Mutating a nanobody against a TusA family sulfurtransferase

The target is a sulfurtransferase TusA family protein from Glaesserella sp.: MEYQLDLSDYRCPLPVLMTKRALHSLMPGERLSVIVRHDVSLNDFALLCEKIGARLLQSECLNNGKWTLQFELQAVSSD

The starting nanobody is: QVQLQESGGGLVQAGGSLRLSCTASGRTSGIFYMGWFRQAPGKDREFVAAIDLGDGSTDNAGSVKGRFTISRDNAKNTVYLQMNSLKPEDTAVYYCAAISLIMRGRITPEIYWGQGTQVTVSS

This is the structural model for those sequences.
Amino acid sequence: MEYQLDLSDYRCPLPVLMTKRALHSLMPGERLSVIVRHDVSLNDFALLCEKIGARLLQSECLNNGKWTLQFELQAVSSD
Amino acid sequence: QVQLQESGGGLVQAGGSLRLSCTASGRTSGIFYMGWFRQAPGKDREFVAAIDLGDGSTDNAGSVKGRFTISRDNAKNTVYLQMNSLKPEDTAVYYCAAISLIMRGRITPEIYWGQGTQVTVSS
């Protein structure tokens, strides 16, 4: 399952915070595509992925200085 | 709808302290972040601090790190901003914000705003 989240109207730190919440709402293996402003810090998204167990699968520059970031929520070790 | 009521603003000398509070009422079940933004005359509204209502983690703007602390009252949809070591540059209208996401195929963010409370820091 892949979800879409357009955050191009928001400035730091809202894109990272909203992405965090969206990823927490997914099941392992589900994907999230996020549109952001070009001036976001990719490092902040990398740190987020480390903390919650997600992976940044790809980033792609769109027209008008926006980016699409694709995330996949990884399986969390559970019993 | 969500209503946000702020209090605690005022006039304070540089180096002083203020504590802002914000209480959310109405349809609050979808709110996952609450926090504060501020806007000085002639400038854009900027992020100050927020707290995750699920796990309690906090986020602060670099300009206020170490000086401002956001906290919450678990029993009341209320967040607090403790502002210490205030500087004239902190002078602004402070707005409480509550953030929710609508999860329906497409994820849609919603931000609710308070009316704002003036903080003035004199030198």

Residues are numbered sequentially along each chain, not by an antibody scheme. All structures and binding outcomes here are predicted from models of the complex, not measured.

The site centers on a helical stretch of the target carrying Leu14, Leu17, Met18, Lys20, Arg21, Ala22 and Ser25, with loop residues Tyr10 and Pro13 nearby and a strand running through Tyr3, Gln4 and Leu5. The nanobody's CDR3 reaches both helix and strand, CDR1 and CDR2 meet the helix, and framework residues Phe37 and Phe47 cover target Leu14 and Pro13. Each candidate is compared with its parent, the best design up to that point. Mutations are always in the nanobody.

The first candidate is p.Leu101Lys, at a CDR3 leucine that packs against target Arg21 and Ala22. Predicted affinity decreases sharply, and the model no longer settles on a reliable complex. A likely reason is that lysine replaces a greasy contact with a positive charge right beside the target's arginine.

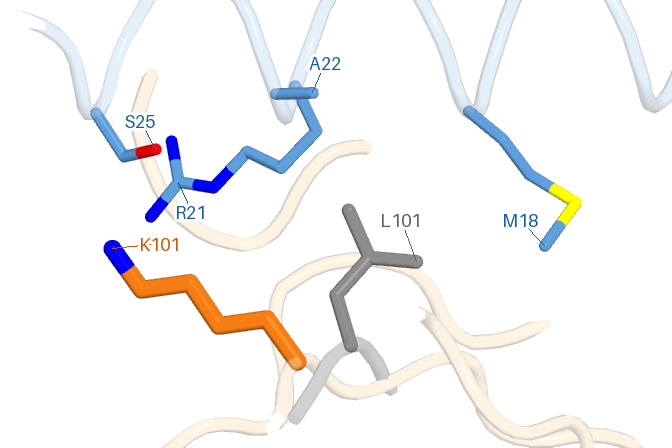
Close-up of p.Leu101Lys near target Met18, Arg21, Ala22 and Ser25, with the old side chain gray, the new one orange and target residues blue. Each close-up shows one of several predicted models, with close polar atoms joined by dashes; the discussion ignores those that don't recur across predictions.

In p.Asp55His/p.Leu101Ala, the same leucine changes along with a CDR2 aspartate that forms a salt bridge to target Lys20. This candidate is predicted to bind far more weakly, again with no trustworthy pose. Alanine probably leaves the leucine's space unfilled and histidine gives up a negative charge, but their effects cannot be separated.

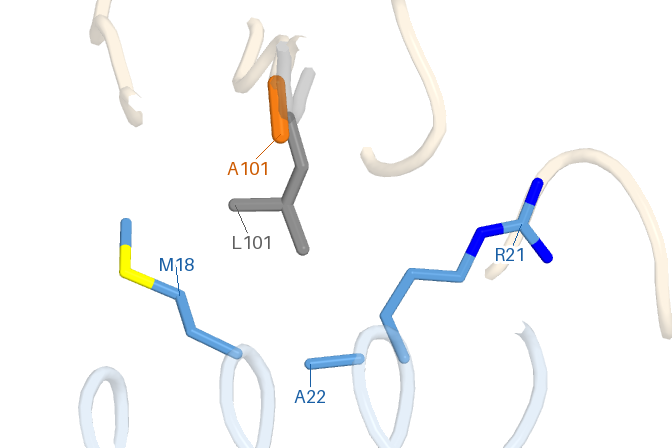
Close-up of p.Leu101Ala with target Met18, Arg21 and Ala22.

Next, p.Asp55Gln/p.Gly105Phe alters that bridging aspartate and a CDR3 glycine that only grazes target Tyr3. Predicted affinity is about the same, so the parent stays. Gln55 hardly reaches target Lys20, nanobody Asp52 also loses its bridge to that lysine, and Phe105 just brushes target Glu2, Tyr3 and Gln4. Either the bridges contribute modestly or the phenylalanine offsets their loss.

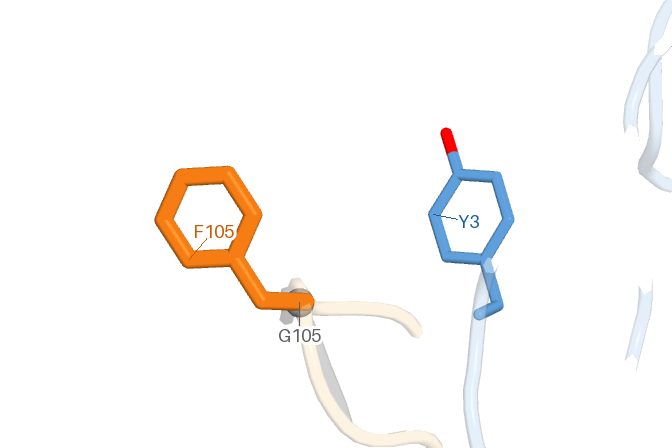
Close-up of p.Gly105Phe with target Tyr3.

With p.Phe32Tyr/p.Asp52Asn, the residues replaced are a CDR1 ring lying against target Met18 and Arg21 and the other CDR2 partner of target Lys20. Predicted affinity decreases. Tyr32 keeps Arg21 but loses Met18, Asn52 makes no lasting contact, and the Asp55 bridge disappears too. The previous candidate tolerates losing both bridges, which casts some suspicion on the tyrosine's added hydroxyl, though neither mutation is tested alone.

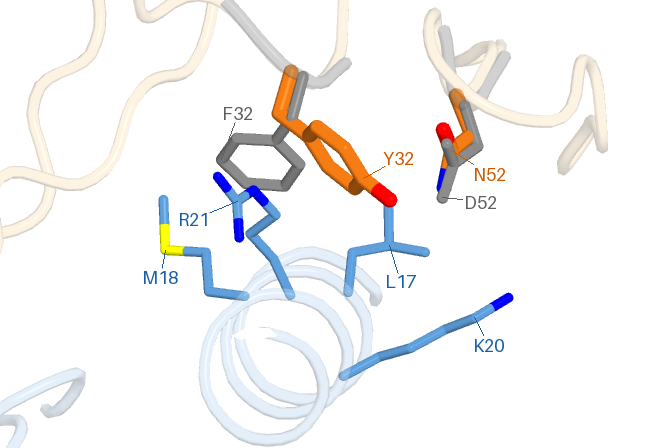
Close-up of p.Phe32Tyr/p.Asp52Asn with target Leu17, Met18, Lys20 and Arg21.

The pair p.Phe32Met/p.Leu101Asn changes two residues that both lean on target Arg21, with Phe32 also touching Met18 and Leu101 touching Ala22. The result is a large decrease in predicted affinity, and no dependable complex is found. Swapping a rigid ring for a flexible chain and a leucine for a polar amide plausibly undermines the same hydrophobic patch from two sides.

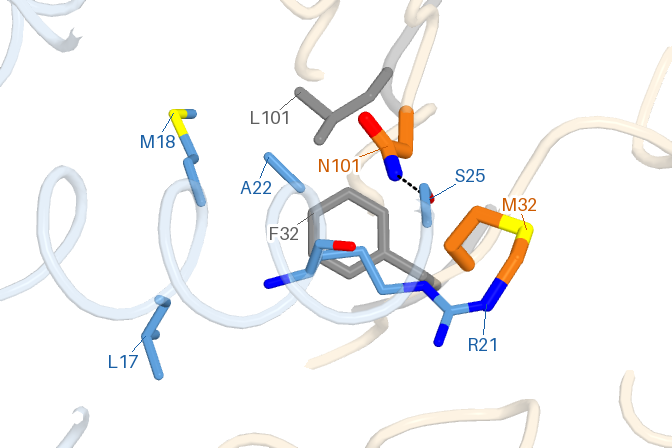
Close-up of p.Phe32Met/p.Leu101Asn with target Leu17, Met18, Arg21, Ala22 and Ser25.

Candidate p.Ile31Val/p.Ser100Thr involves a CDR1 and a CDR3 residue, neither in steady contact with the target. Predicted affinity holds level. The replacements stay out of contact too, so being next in sequence to an interface residue need not make a position sensitive.

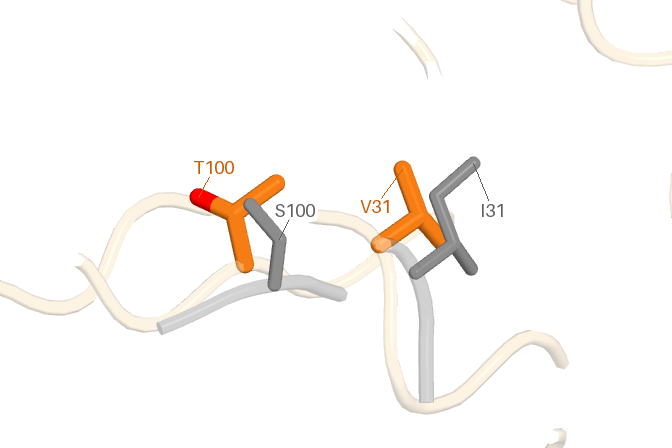
Close-up of p.Ile31Val/p.Ser100Thr, with no target residue near enough to draw.

Then comes p.Ile107Met/p.Ile111Tyr, both in CDR3. Ile107 packs against target Tyr3 and Leu5 and makes a backbone hydrogen bond with Gln4, while Ile111 rests on target Tyr10 and Met18. The candidate is predicted to bind much more weakly, and its placement on the target becomes uncertain. Compact, branched side chains may fit here better than longer or bulkier ones, but either mutation could be responsible.

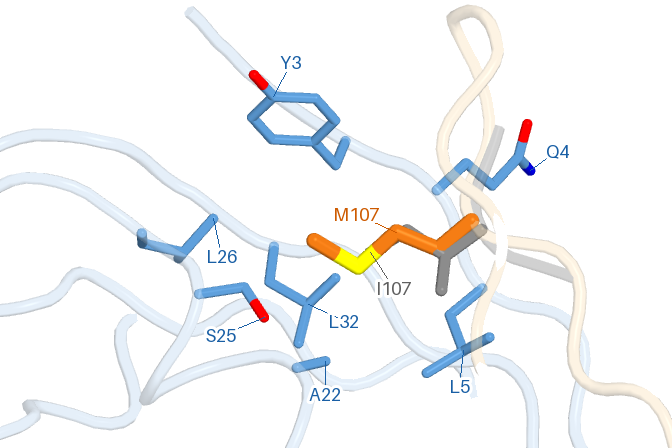
Close-up of p.Ile107Met with target Tyr3, Gln4, Leu5, Ala22, Ser25, Leu26 and Leu32.

The single mutation p.Tyr33Asn replaces a CDR1 ring that sits against target Leu17. Predicted affinity increases, and this becomes the parent. Asn33 makes only glancing contact with Leu17, so the contacts do not explain the gain. Perhaps the smaller side chain lets neighboring residues settle more comfortably.

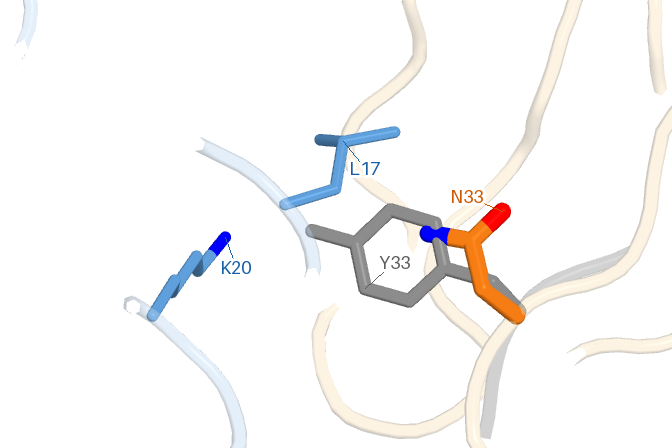
Close-up of p.Tyr33Asn with target Leu17 and Lys20.

On that background, p.Arg104Gly/p.Glu110Arg changes two CDR3 residues that have no consistent target contact. The candidate is predicted to bind more tightly, and both mutations are carried forward. Gly104 lightly brushes target Tyr3, and Arg110 stays out of contact. The effect may be indirect, through loop shape or charge distribution, and cannot be assigned to either mutation.

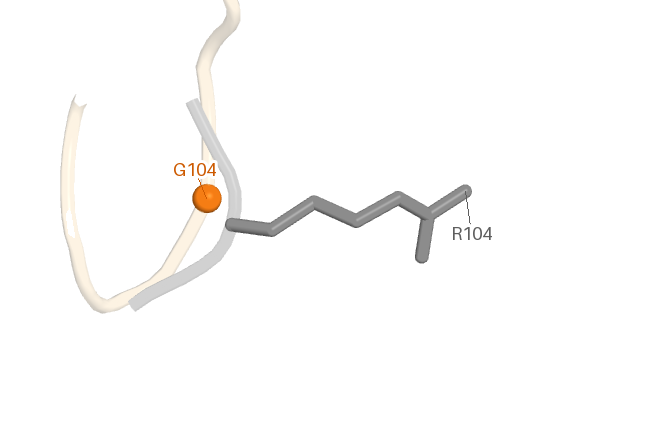
Close-up of p.Arg104Gly, with no target residue close enough to show.

In p.Leu101Tyr/p.Ile111Glu, the leucine being replaced now touches target Met18 as well as Arg21 and Ala22, and the isoleucine touches target Tyr10 and Met18. Predicted affinity goes down. Tyr101 keeps the leucine's partners, adds target Leu5 and hydrogen bonds to the Met18 backbone. Glu111 packs against and hydrogen bonds to Tyr10 but leaves Met18. Elsewhere, nanobody Asp59 gains target Pro13, while Phe37 loses target Leu14, Pro109 loses target Leu7 and the Asp52 bridge breaks. The binder seems to shift, with new hydrogen bonds failing to repay the lost contacts.

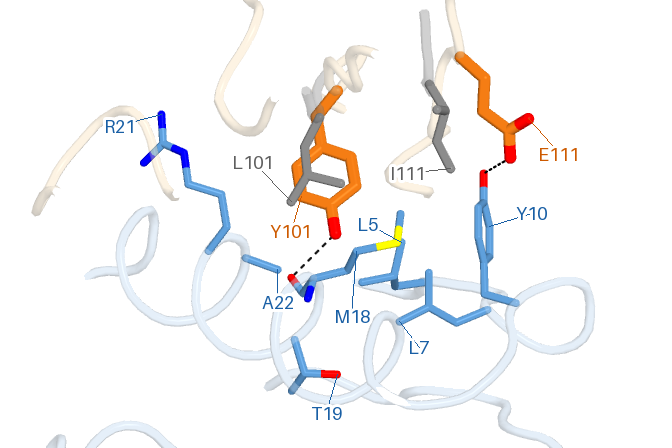
Close-up of p.Leu101Tyr/p.Ile111Glu with target Leu5, Leu7, Tyr10, Met18, Thr19, Arg21 and Ala22.

The next pair is p.Asp59Ile/p.Gly105Arg. Asp59 in CDR2 only skims target Leu17, and Gly105 in this parent makes a backbone hydrogen bond with target Gln4. Predicted affinity increases, making this the new parent. Ile59 packs against target Pro13 and Leu17, and Arg105 keeps the Gln4 bond while adding one to the backbone of target Glu2. Nanobody Pro109 loses target Leu7. A nonpolar residue on a nonpolar patch and an extra bond to the strand are both plausible contributors.

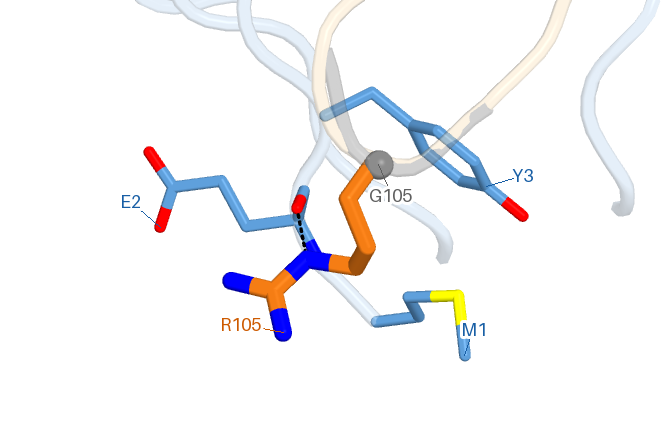
Close-up of p.Gly105Arg with target Met1, Glu2 and Tyr3.

With p.Arg105Lys, the arginine bonded to the backbones of target Glu2 and Gln4 changes alone. Predicted affinity is essentially unchanged, and arginine stays. Lys105 retains the Gln4 bond and lies against target Met1, but loses the Glu2 bond. That bond therefore looks dispensable, or at least replaceable.

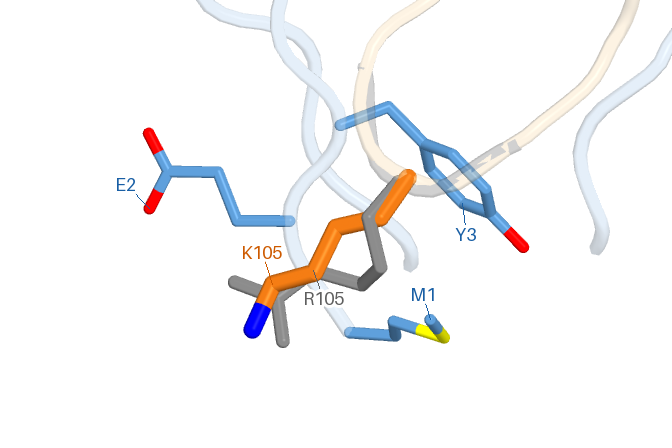
Close-up of p.Arg105Lys with target Met1, Glu2 and Tyr3.

Candidate p.Gly30Ser/p.Arg106Ile combines a CDR1 glycine lacking steady target contact with a CDR3 arginine that just grazes target Gln4. It is predicted to bind about as tightly as the parent. Ser30 remains out of contact and Ile106 is equally peripheral, suggesting that neither side chain does much at the interface.

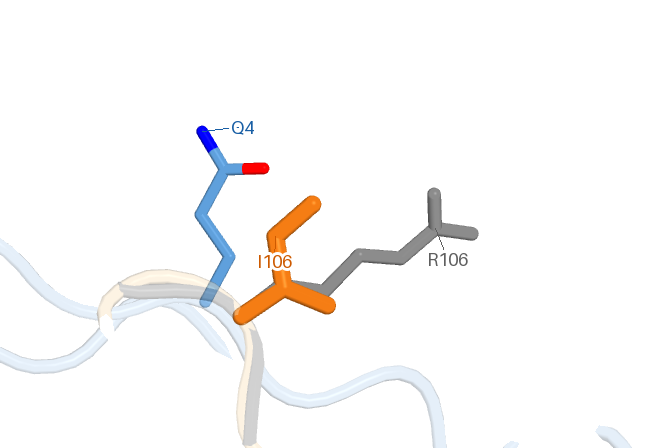
Close-up of p.Arg106Ile with target Gln4.

In p.Ile99Glu/p.Arg106Lys, that arginine changes together with a CDR3 isoleucine packed against target Met18. This candidate is predicted to bind more weakly. Glu99 touches target Leu14 and Met18, Lys106 still hardly meets Gln4, and nanobody Pro109 regains target Leu7. The glutamate is the likelier cause, since burying a carboxylate among nonpolar side chains costs it water without supplying a charged partner.

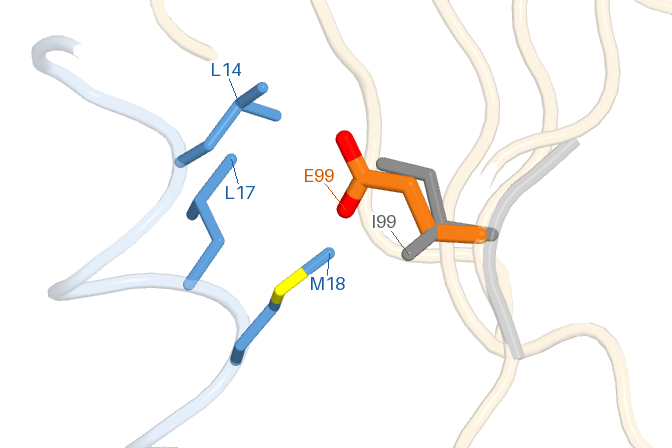
Close-up of p.Ile99Glu with target Leu14, Leu17 and Met18.

Taken alone, p.Arg106Ile again replaces the arginine at the fringe of target Gln4. There is no appreciable change in predicted affinity. Isoleucine makes the same faint contact, so the positive charge here appears unnecessary.

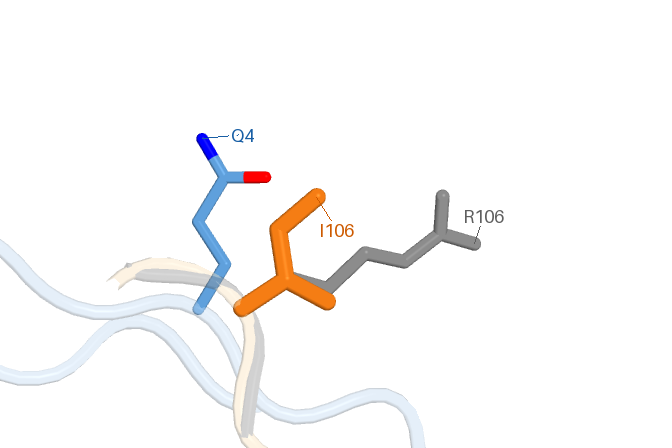
Close-up of the single mutation p.Arg106Ile beside target Gln4.

The mutations p.Ser100Thr/p.Ile102Thr flank nanobody Leu101, at positions with no persistent target contact. Predicted affinity stays close to the parent's. Neither threonine engages the target, although nanobody Pro109 picks up target Leu7. These side chains probably point away from the surface that Leu101 faces.

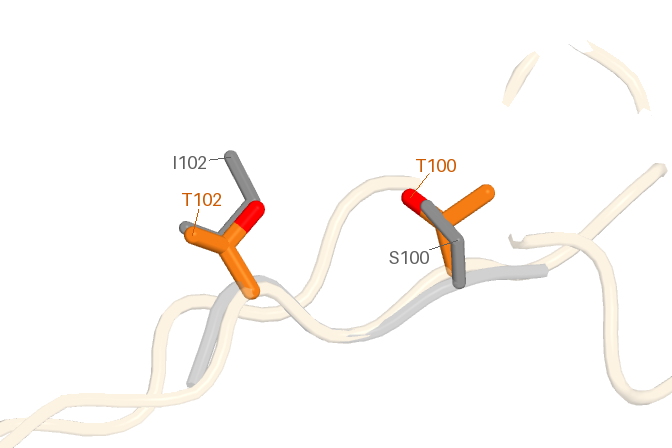
Close-up of p.Ser100Thr/p.Ile102Thr, with no target residue within drawing range.

By itself, p.Ser100Thr adds a methyl group to that noncontacting serine. The candidate matches the parent in predicted affinity. Thr100 finds no target partner, consistent with both pairs that include it.

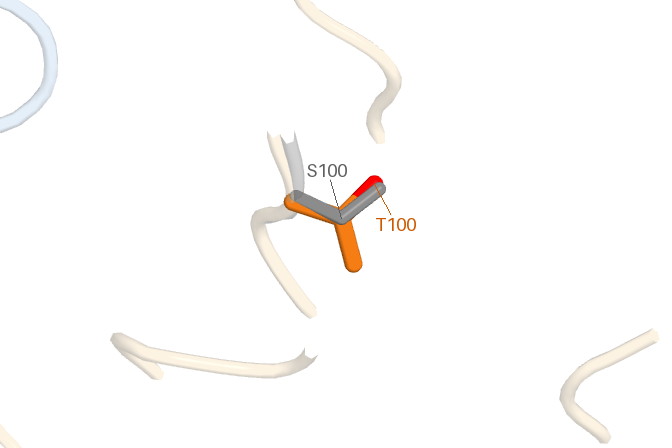
Close-up of p.Ser100Thr, with no target residue near enough to appear.

The mutation p.Gly30Ser gives a side chain to the CDR1 glycine that sits clear of the target. Predicted affinity barely moves. Ser30 makes no steady contact, though nanobody Phe32, Ile99 and Pro109 gain target Leu17, Leu14 and Leu7, respectively. Extra contacts in a model do not necessarily mean tighter predicted binding.

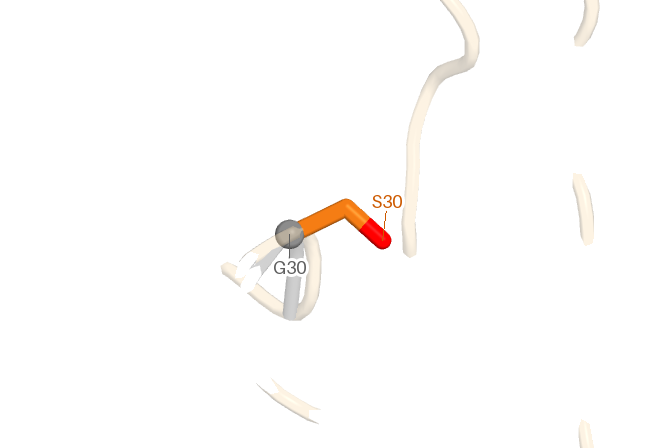
Close-up of p.Gly30Ser, with no target residue close enough to draw.

In p.Arg106Leu/p.Pro109Glu, the arginine grazing target Gln4 changes along with a CDR3 proline nestled against target Leu5, Tyr10 and Met18. Predicted affinity decreases. Leu106 packs against Gln4, and nanobody Met103 gains target Tyr3. Glu109 touches target Leu7, Tyr10 and Met18 and hydrogen bonds to Tyr10, but loses Leu5. Since position 106 tolerates isoleucine, the probable cause is exchanging a rigid, nonpolar proline for a flexible, charged residue.

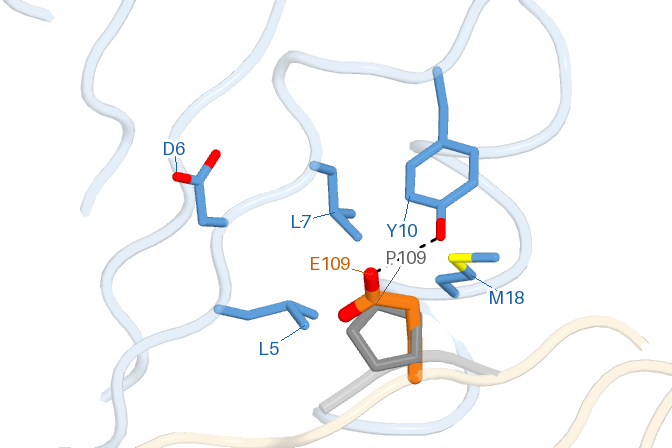
Close-up of p.Pro109Glu with target Leu5, Asp6, Leu7, Tyr10 and Met18.

The best design overall carries p.Tyr33Asn/p.Asp59Ile/p.Arg104Gly/p.Gly105Arg/p.Glu110Arg. It is predicted to bind far more tightly than the starting nanobody, with a confidently modeled interface.

Its sequence is: QVQLQESGGGLVQAGGSLRLSCTASGRTSGIFNMGWFRQAPGKDREFVAAIDLGDGSTINAGSVKGRFTISRDNAKNTVYLQMNSLKPEDTAVYYCAAISLIMGRRITPRIYWGQGTQVTVSS

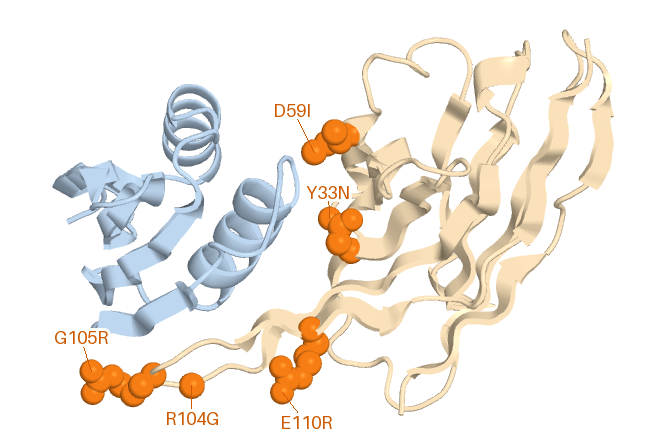
The whole final complex, with the target pale blue, the nanobody pale orange and side chains that differ from the start shown as orange spheres.

The predictions favor a binder that covers target Met18 and its surroundings with well-fitted nonpolar side chains. Here those are nanobody Phe32, Ile99, Leu101, Pro109 and Ile111, with Leu101 the most clearly sensitive in its own right. Nanobody Phe37, Phe47 and Ile59 extend that cover over target Leu14, Pro13 and Leu17, and Met103 rests on target Ser25. Along the target strand, the favored arrangement has Ile107 against Tyr3 and Leu5, with backbone hydrogen bonds from nanobody positions 105 and 107 to Gln4.

Nanobody Asp52 and Asp55 pair with target Lys20, though the evidence that they are essential is mixed. Asparagine is preferred to tyrosine at nanobody position 33, arginine and lysine serve equally at 105, and Gly104 with Arg110 is favored as a pair. Positions 30, 31, 100, 102 and 106 tolerate the changes tried. What the predictions disfavor is charge in the hydrophobic patch: lysine at 101 and every candidate with glutamate at 99, 109 or 111 are predicted to bind more weakly, even when a new hydrogen bond forms.